Reading a minibinder's interface with a Neisseriaceae outer membrane protein

The binder covers a helical surface of an outer membrane protein from Neisseriaceae, where hydrophobic side chains lie among charged and polar ones. Nothing here was tested at the bench: structures and binding outcomes alike are computed.

Target sequence (possibly one domain): MTHRLSQVLTSVLLLSGSLNAMAENMKFGYVNAARVYSESQTAQQIEQNLQKEFANQQQKINALQQENNQIREKLVSGSLKANDKQKLETKLVQNRMAVAKFLEDYNLRRNEEFAALQQNANAIVRRLAEQEHFDLIVQEAVFVRAQYDITERVIKLLDGR

Starting binder, 86 residues: SEPERILRVVESAVSNPPEPGFNPNIIKIMIKMLEDPEFIESLSDEQKELAKRLKSALKDQLKKTGNGKDLSQLIDDVYFAFRRAA

Computed backbone of the complex, before any changes:
Amino acid sequence: MTHRLSQVLTSVLLLSGSLNAMAENMKFGYVNAARVYSESQTAQQIEQNLQKEFANQQQKINALQQENNQIREKLVSGSLKANDKQKLETKLVQNRMAVAKFLEDYNLRRNEEFAALQQNANAIVRRLAEQEHFDLIVQEAVFVRAQYDITERVIKLLDGR
Amino acid sequence: SEPERILRVVESAVSNPPEPGFNPNIIKIMIKMLEDPEFIESLSDEQKELAKRLKSALKDQLKKTGNGKDLSQLIDDVYFAFRRAA
């Protein structure tokens, strides 16, 4: 009985002391991930490189989507023989599947590139925390005062500045 | 299925964390797919509602990426105002 009460009182005192020490010496940081991705030169270069990587495929996909618009116009006219209608309907499906594959391939490549960017940004944040003795750096907050915002510093370091 | 694959790809693009200006040409390709009547007809009622929400979000995203239509119109308005004042 008395040992249990003593353990509870000891735990409360230790926890209270730790909270006071952390509050007194706590160094706090905030990183706005949206700004890292929207304002970094590295992120802009990723988007430009992806645009170049997929430029020819994108032009082909635009042409396939336009071809399907033309096919629909022919099908609405209602003058086609059954064999010709079936061929056009098959082409519609093939073109739609090609668009879907393009979107999957683009999305995969983009996710790979931005996952690598996120890892690099996280490594920078960890290095800052170690070097400048941050106790906590958060990415999501309902409210943060501007003095805790290190977003621009992270962006500059990500861009090699 | 193909319809579910397409919706998942579009949902991922819309729901991902804030990103730099997503290529507006890719957004336009997605919107055209979600406006494809044969694709929409293949969807369940629940998937049709998801497609409507995704299309609206893509159109909003296109405006946020500074699509050339809105910016081009603003530039034209400023240019014509200058010409009329001169």
């Amino acid at each position: 009985m008395t040992h249990r009460l003593s353990q509870v009182l000891t735990s409360v005192l230790l926890l209270s002391g730790s909270l006071n020490a952390m509050a007194e010496n706590m160094k706090f940081g905030y990183v706005n991930a949206a700004r890292v991705y929207s304002e970094s030169q590295t992120a802009q270069q990723i988007e430009q490189n992806l645009q170049k990587e997929f430029a020819n495929q994108q032009q082909k996909i635009n042409a396939l989507q336009q071809e399907n618009n033309q096919i629909r116009e022919k099908l609405v006219s209602g003058s086609l023989k059954a064999n010709d209608k079936q061929k056009l309907e098959t082409k519609l499906v093939q073109n739609r599947m090609a668009v879907a594959k393009f979107l999957e391939d683009y999305n995969l490549r983009r996710n790979e590139e931005f996952a690598a960017l996120q890892q690099n940004a996280n490594a920078i944040v960890r290095r800052l925390a170690e070097q400048e003795h941050f106790d906590l750096i958060v990415q999501e907050a309902v409210f943060v005062r501007a003095q805790y915002d290190i977003t621009e510093r992270v962006i500059k370091l990500l861009d090699g500045r | 299925s193909e319809p579910e694959r397409i919706l998942r790809v579009v949902e991922s693009a819309v729901s991902n964390p804030p990103e730099p200006g997503f290529n507006p040409n890719i957004i336009k390709i997605m919107i055209k797919m979600l406006e494809d009547p044969e694709f929409i007809e293949s969807l369940s009622d629940e998937q049709k509602e998801l497609a409507k929400r995704l299309k609206s979000a893509l159109k909003d995203q296109l405006k946020k990426t500074g699509n050339g239509k809105d910016l081009s119109q603003l530039i034209d308005d400023v240019y014509f105002a200058f010409r009329r004042a001169a």

Each step edits the parent sequence, the best binder so far, and is compared with it. Edited residues belong to the binder, and the residues they touch belong to the target.

1. Q: V9 in helix 1 packs on target L103, E104 and N107, loop residue D36 pairs with R72, and F39 in helix 3 grazes R96. Would V9F, D36E and F39W likely compromise the binder's hold? A: Yes, the predicted hold weakens, so the parent stays. F9 and W39 keep their partners, and E36 forms salt bridges with both R72 and R96. The contacts do not explain the loss, though the larger rings may fit poorly.

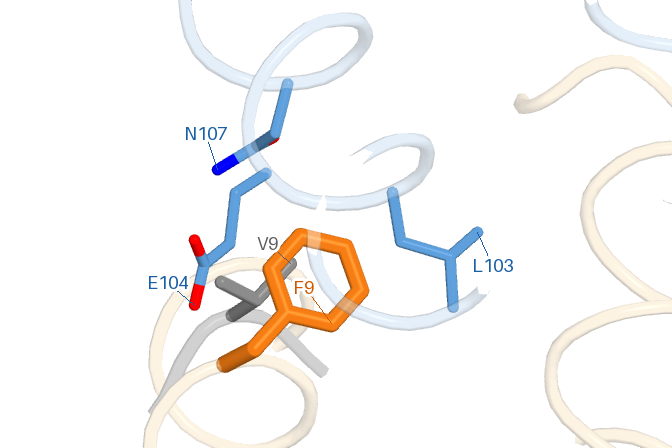
V9F beside target L103, E104 and N107, with the old side chain gray, the new one orange and target residues blue. Here and below, any dashes link polar atoms that lie close in one sampled model; the discussion ignores those that don't recur across predictions.

2. Q: E2 brushes target M97 and A100, while in helix 2, M30 rests on L103 and M33 on R96 and V99. Does the binder attach better after E2P, M30I and M33Q? A: No, it is predicted to attach far less well. No reliable pose emerges. Polar glutamine may suit V99 poorly, but the edits cannot be separated.

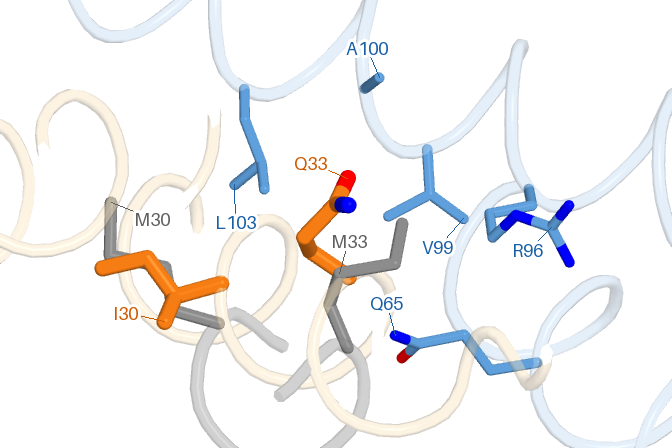
M33Q and M30I laid onto the parent's pose, near target R96, V99 and L103.

3. Q: I29 packs on target I61 and L103, its backbone hydrogen-bonding to Q65. K32 lies against Q65, and P37 against R72. Is binding better or worse after I29E, K32F and P37I? A: Far worse, by prediction. E29 hydrogen-bonds to Q58 and Q65 but gives up the hydrophobic packing, a plausible cost. F32 stays on Q65, I37 has no steady partner, and binder E38 loses its salt bridge to R72.

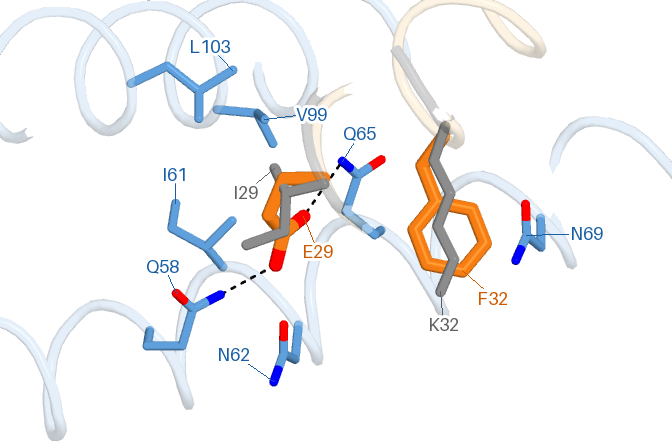
I29E and K32F among target Q58, I61, Q65 and L103.

4. Q: In the loop after helix 1, N16 grazes target N111, and P18 grazes A34 and Y37. How do N16L and P18A rate? A: Harmful to binding, most likely. L16 only brushes R110, while A18 packs on Y37. Contacts offer little explanation; removing proline may loosen the loop.

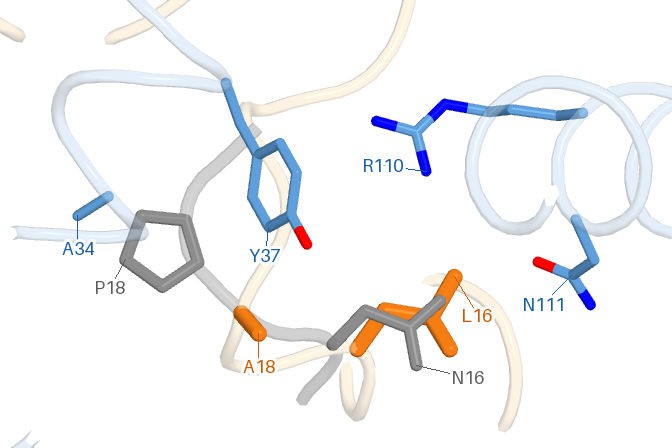
P18A and N16L near target A34, Y37, R110 and N111.

5. Q: I29 sits on target I61 and L103, and P37 on R72. Would I29V and P37A likely weaken the hold? A: Yes, it probably weakens. V29 keeps its partners and also packs on Q65, but A37 leaves R72. Binder D36 gains a salt bridge to R96, while E38 loses its own to R72. That loss also accompanies P37I, suggesting that proline positions the start of helix 3.

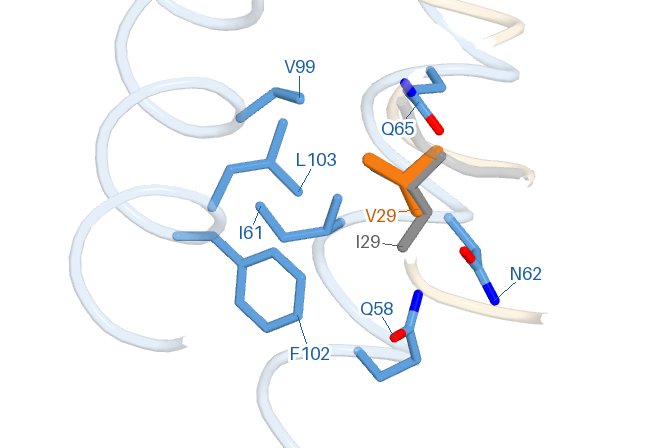
I29V beside target I61, Q65 and L103.

6. Q: R5 forms a salt bridge with target E104, I6 packs on A100, and P18 skims Y37. Does attachment improve with R5G, I6T and P18T? A: No, predicted attachment is far poorer, and the binder finds no dependable placement. Glycine removes the charge pair and threonine is less hydrophobic than isoleucine, so helix 1 may lose its footing.

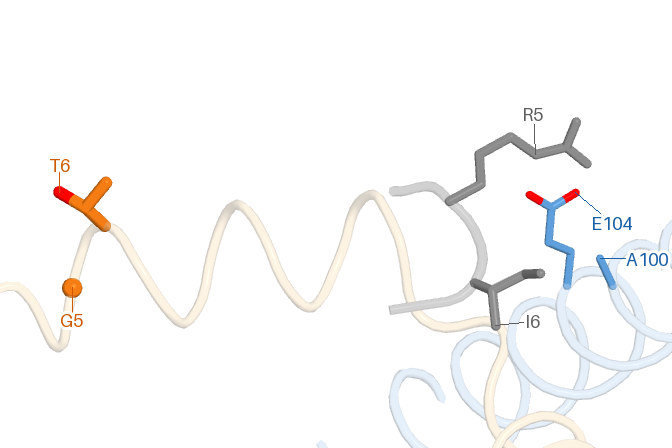
R5G and I6T laid onto the parent's pose, facing target A100 and E104.

7. Q: Loop residue E19 pairs with target R110, M30 packs on L103, and E38 pairs with R72 and touches L92. Would the binder bind better or worse after E19D, M30I and E38P? A: Worse, the prediction says. D19 rests on S38, perhaps too short to reach R110, and P38 packs on R72 without a charge pair. I30 keeps L103, so M30I need not abolish the pose.

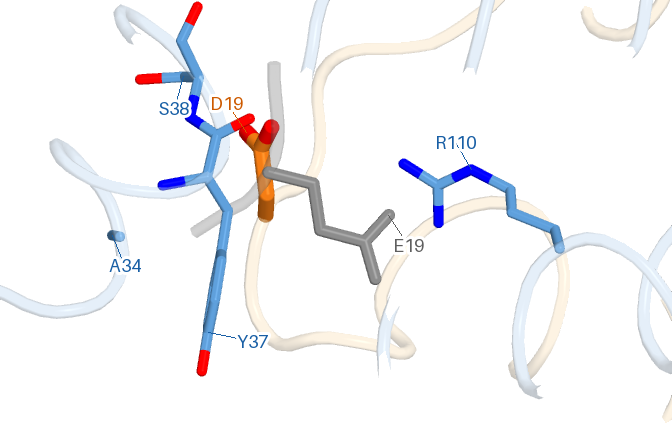
E19D near target Y37, S38 and R110.

8. Q: R5 pairs with target E104, and S12 in helix 1 barely reaches N107 and N111. What is the verdict on R5Y and S12L? A: Very harmful, most likely. The pose becomes uncertain. Tyrosine cannot replace arginine's charge, and leucine brings a greasy group toward polar amides; either could matter.

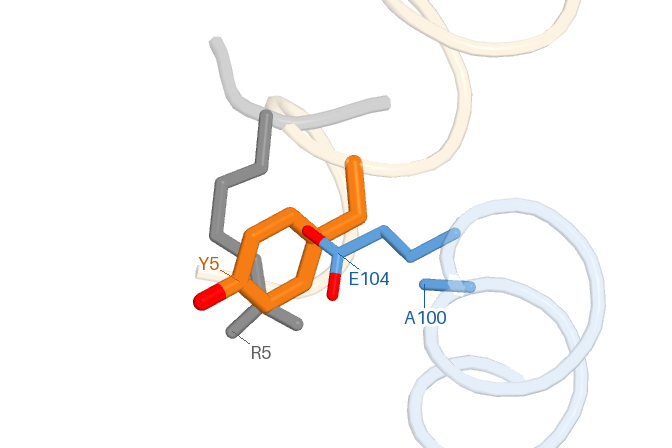
R5Y laid onto the parent's pose, beside target A100 and E104.

9. Q: S12 skims target N107 and N111, and I29 packs on I61 and L103. Would S12L and I29G likely compromise the hold? A: Yes, severely, with no trustworthy pose predicted. Glycine removes the packing side chain and may destabilize helix 2, though S12L also appears in the previous step and could share the blame.

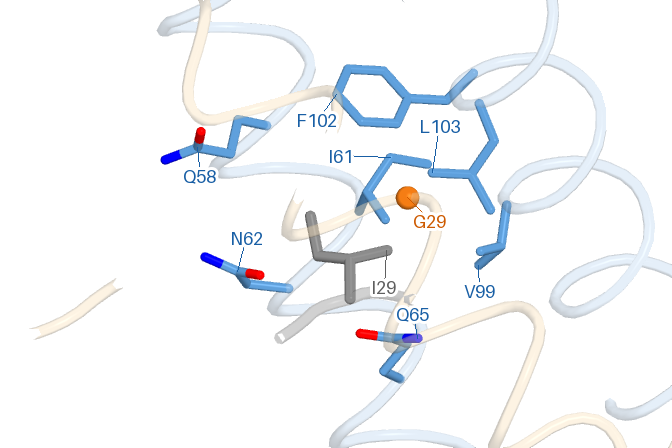
I29G laid onto the parent's pose, near target I61, Q65 and L103.

10. Q: R5 pairs with target E104, and M33 lies on R96 and V99. Is the binder better attached after R5G and M33F? A: No, it is expected to attach far less well, again without a settled pose. A rigid ring may not fit where flexible methionine does. Every variant replacing R5 loses the pose, though none changes it alone.

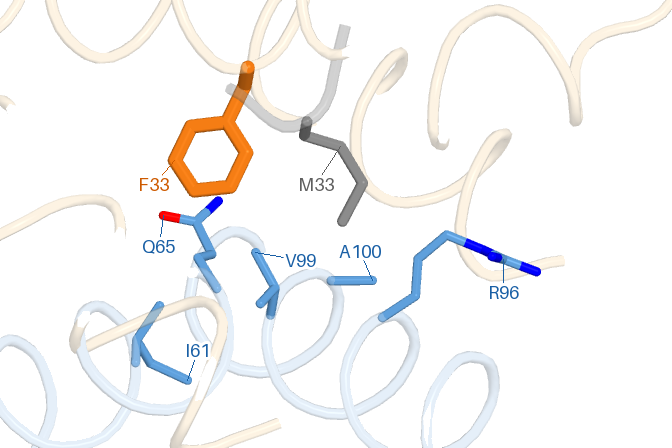
M33F laid onto the parent's pose, near target R96, V99 and A100.

11. Q: A13 in helix 1 has no steady partner, and K32 packs on target Q65. Would binding be better or worse after A13V and K32N? A: Better, by prediction, and this becomes the parent sequence. V13 grazes R110, while N32 adds a hydrogen bond to Q65, a natural match between amides. The pose shifts: binder E2 and M33 gain A100, and F22 leaves R110. Either edit may be responsible.

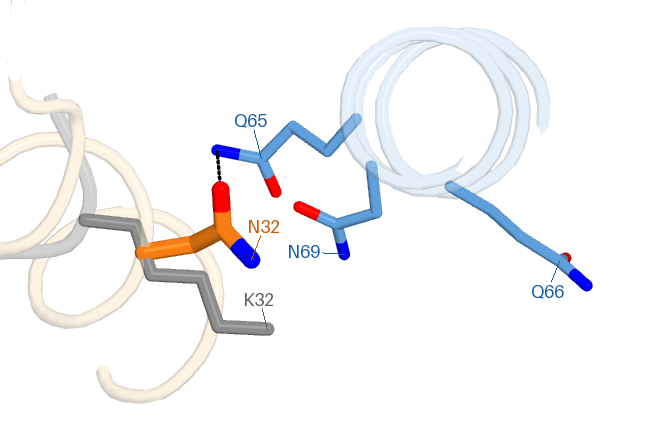
K32N beside target Q65, Q66 and N69.

12. Q: The backbone of N16 now hydrogen-bonds to target R110, N32 bonds to Q65, and Y79 in helix 5 has no steady contact. How do N16W, N32H and Y79I rate? A: Neutral, most likely, so the parent stays. W16 packs on Y37, R110 and F114, H32 bonds to Q65 and N69, and I79 remains uninvolved. The added contacts bring no predicted gain, possibly offset by the lost backbone bond.

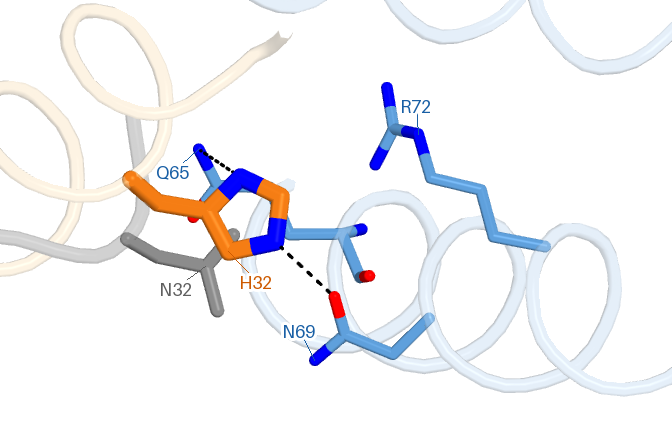
N32H near target Q65, N69 and R72.

13. Q: P17 brushes target S38, while in helix 3, E38 pairs with R72 and S42 has no steady partner. Would P17G, E38L and S42D likely loosen the hold? A: Unlikely; the hold probably tightens, and all three edits join the parent sequence. L38 packs on R72 and L75, whereas G17 and D42 make no steady contact. The pose shifts, bringing binder E2 and R5 onto M97 and moving I6 from A100 to R96. Leucine plausibly suits L75 and the hydrocarbon stem of R72, but its contribution is not isolated.

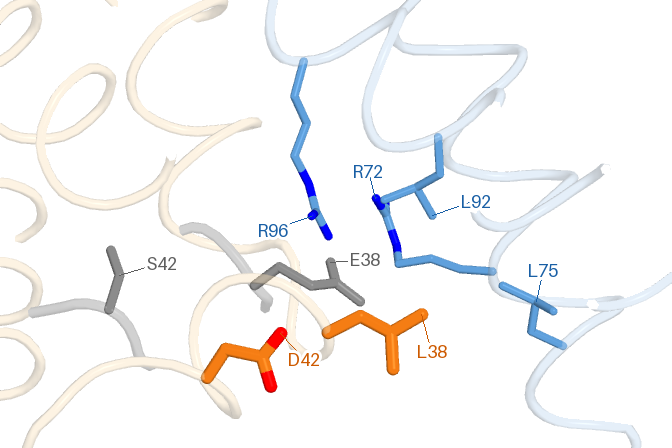
E38L and S42D near target R72, L75, L92 and R96.

14. Q: I6 now packs on target R96, and S12 grazes N107. Does the binder attach better with I6L and S12N? A: No, it is predicted to attach less well. L6 touches both R96 and A100, and N12 still grazes N107. These contacts leave the decline unexplained.

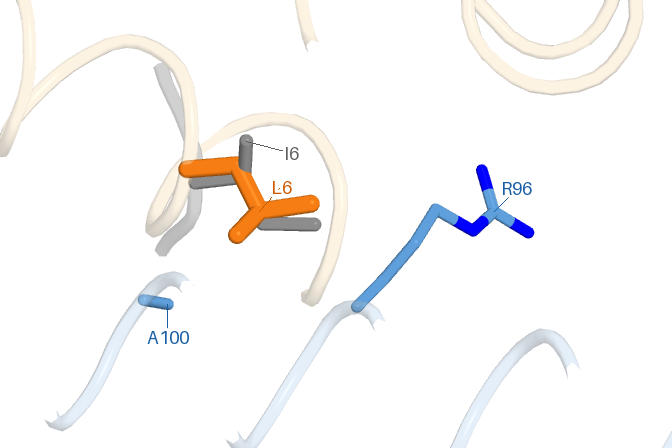
I6L beside target R96 and A100.

15. Q: S12 skims target N107, and loop residue F22 packs on R110 in this parent. Is binding better or worse after S12N and F22M? A: Neither; it should be similar, and the parent stays. N12 remains marginal, while M22 packs on Y106 and R110, apparently standing in for the ring. S12N seems tolerable here, which points tentatively to I6L in the previous step.

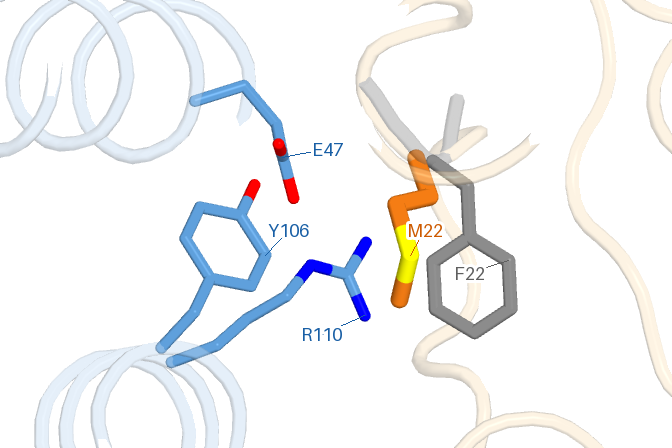
F22M near target E47, Y106 and R110.

16. Q: P18 grazes target Y37, E19 packs on Y37 and F114 while pairing with R110, and F39 rests on R96. What is the verdict on P18R, E19L and F39P? A: Harmful, most likely. R18 has no steady partner and L19 keeps only F114. P39 still touches R96, but binder L38 leaves R72. As with E19D, the lost salt bridge is a plausible cause, though proline may also distort helix 3.

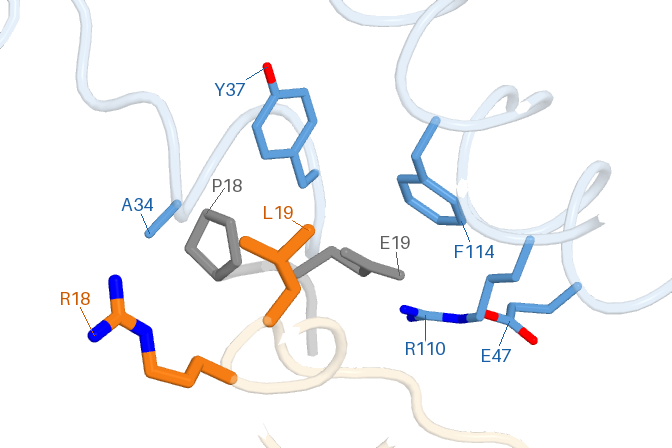
E19L and P18R near target Y37, R110 and F114.

17. Q: V9 packs on target A100, L103 and E104, N16 skims N107, R110 and N111, and F22 rests on R110. Would V9I, N16S and F22M likely compromise the hold? A: Unlikely; it probably stays the same, as does the parent. I9 leaves L103, which binder V13 picks up. S16 hydrogen-bonds to N107, N111 and, through its backbone, R110. M22 only grazes Y106, and binder R5 loses its salt bridge to E104. Gains and losses may cancel.

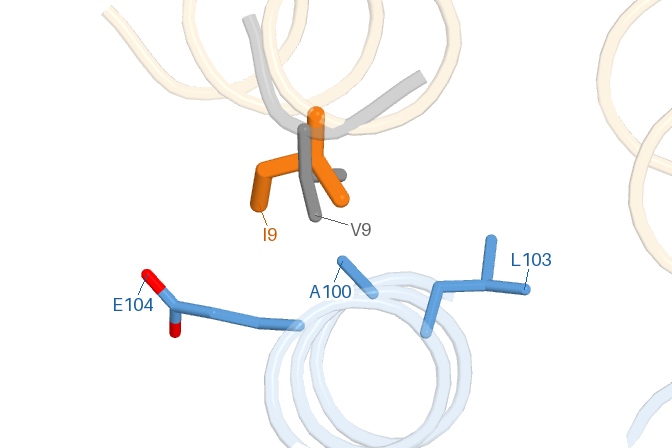
V9I beside target A100, L103 and E104.

The best design comes from step 13 and carries A13V, P17G, K32N, E38L and S42D. It is predicted to bind far better than the start, with a confidently modelled interface.

Final binder: SEPERILRVVESVVSNGPEPGFNPNIIKIMINMLEDPLFIEDLSDEQKELAKRLKSALKDQLKKTGNGKDLSQLIDDVYFAFRRAA

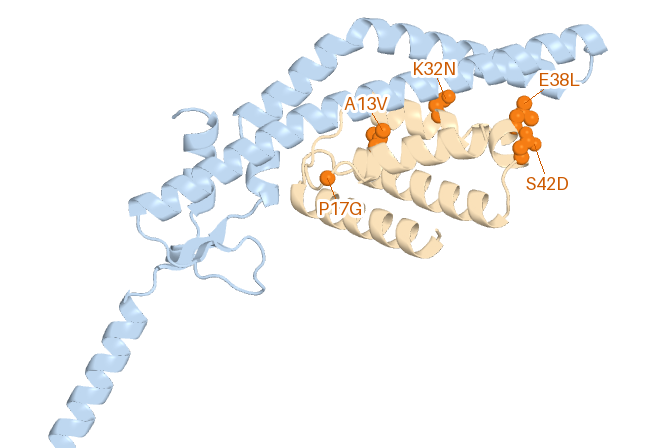
The final complex, target pale blue and binder pale orange, with side chains that differ from the start as orange spheres.

For this target, the predictions favor a hydrophobic center: binder V9, I26, I29, M30 and M33 covering target I61, V99, A100, F102, L103 and Y106. Around it they favor charge pairs, with binder R5 on target E104, E19 on R110, and D36 on R72 and R96. They also favor a hydrogen-bonding side chain at binder position 32 facing target Q65, and binder P37 and L38 against target R72, with the leucine reaching L75. Binder positions 16 and 22 appear more forgiving.

The predictions disfavor charge or glycine at binder position 29, replacing R5, M33 or P37, shortening or neutralizing E19, and leucine at position 12. Every step combines edits, so these preferences are inferences, and added contacts alone do not ensure better predicted binding.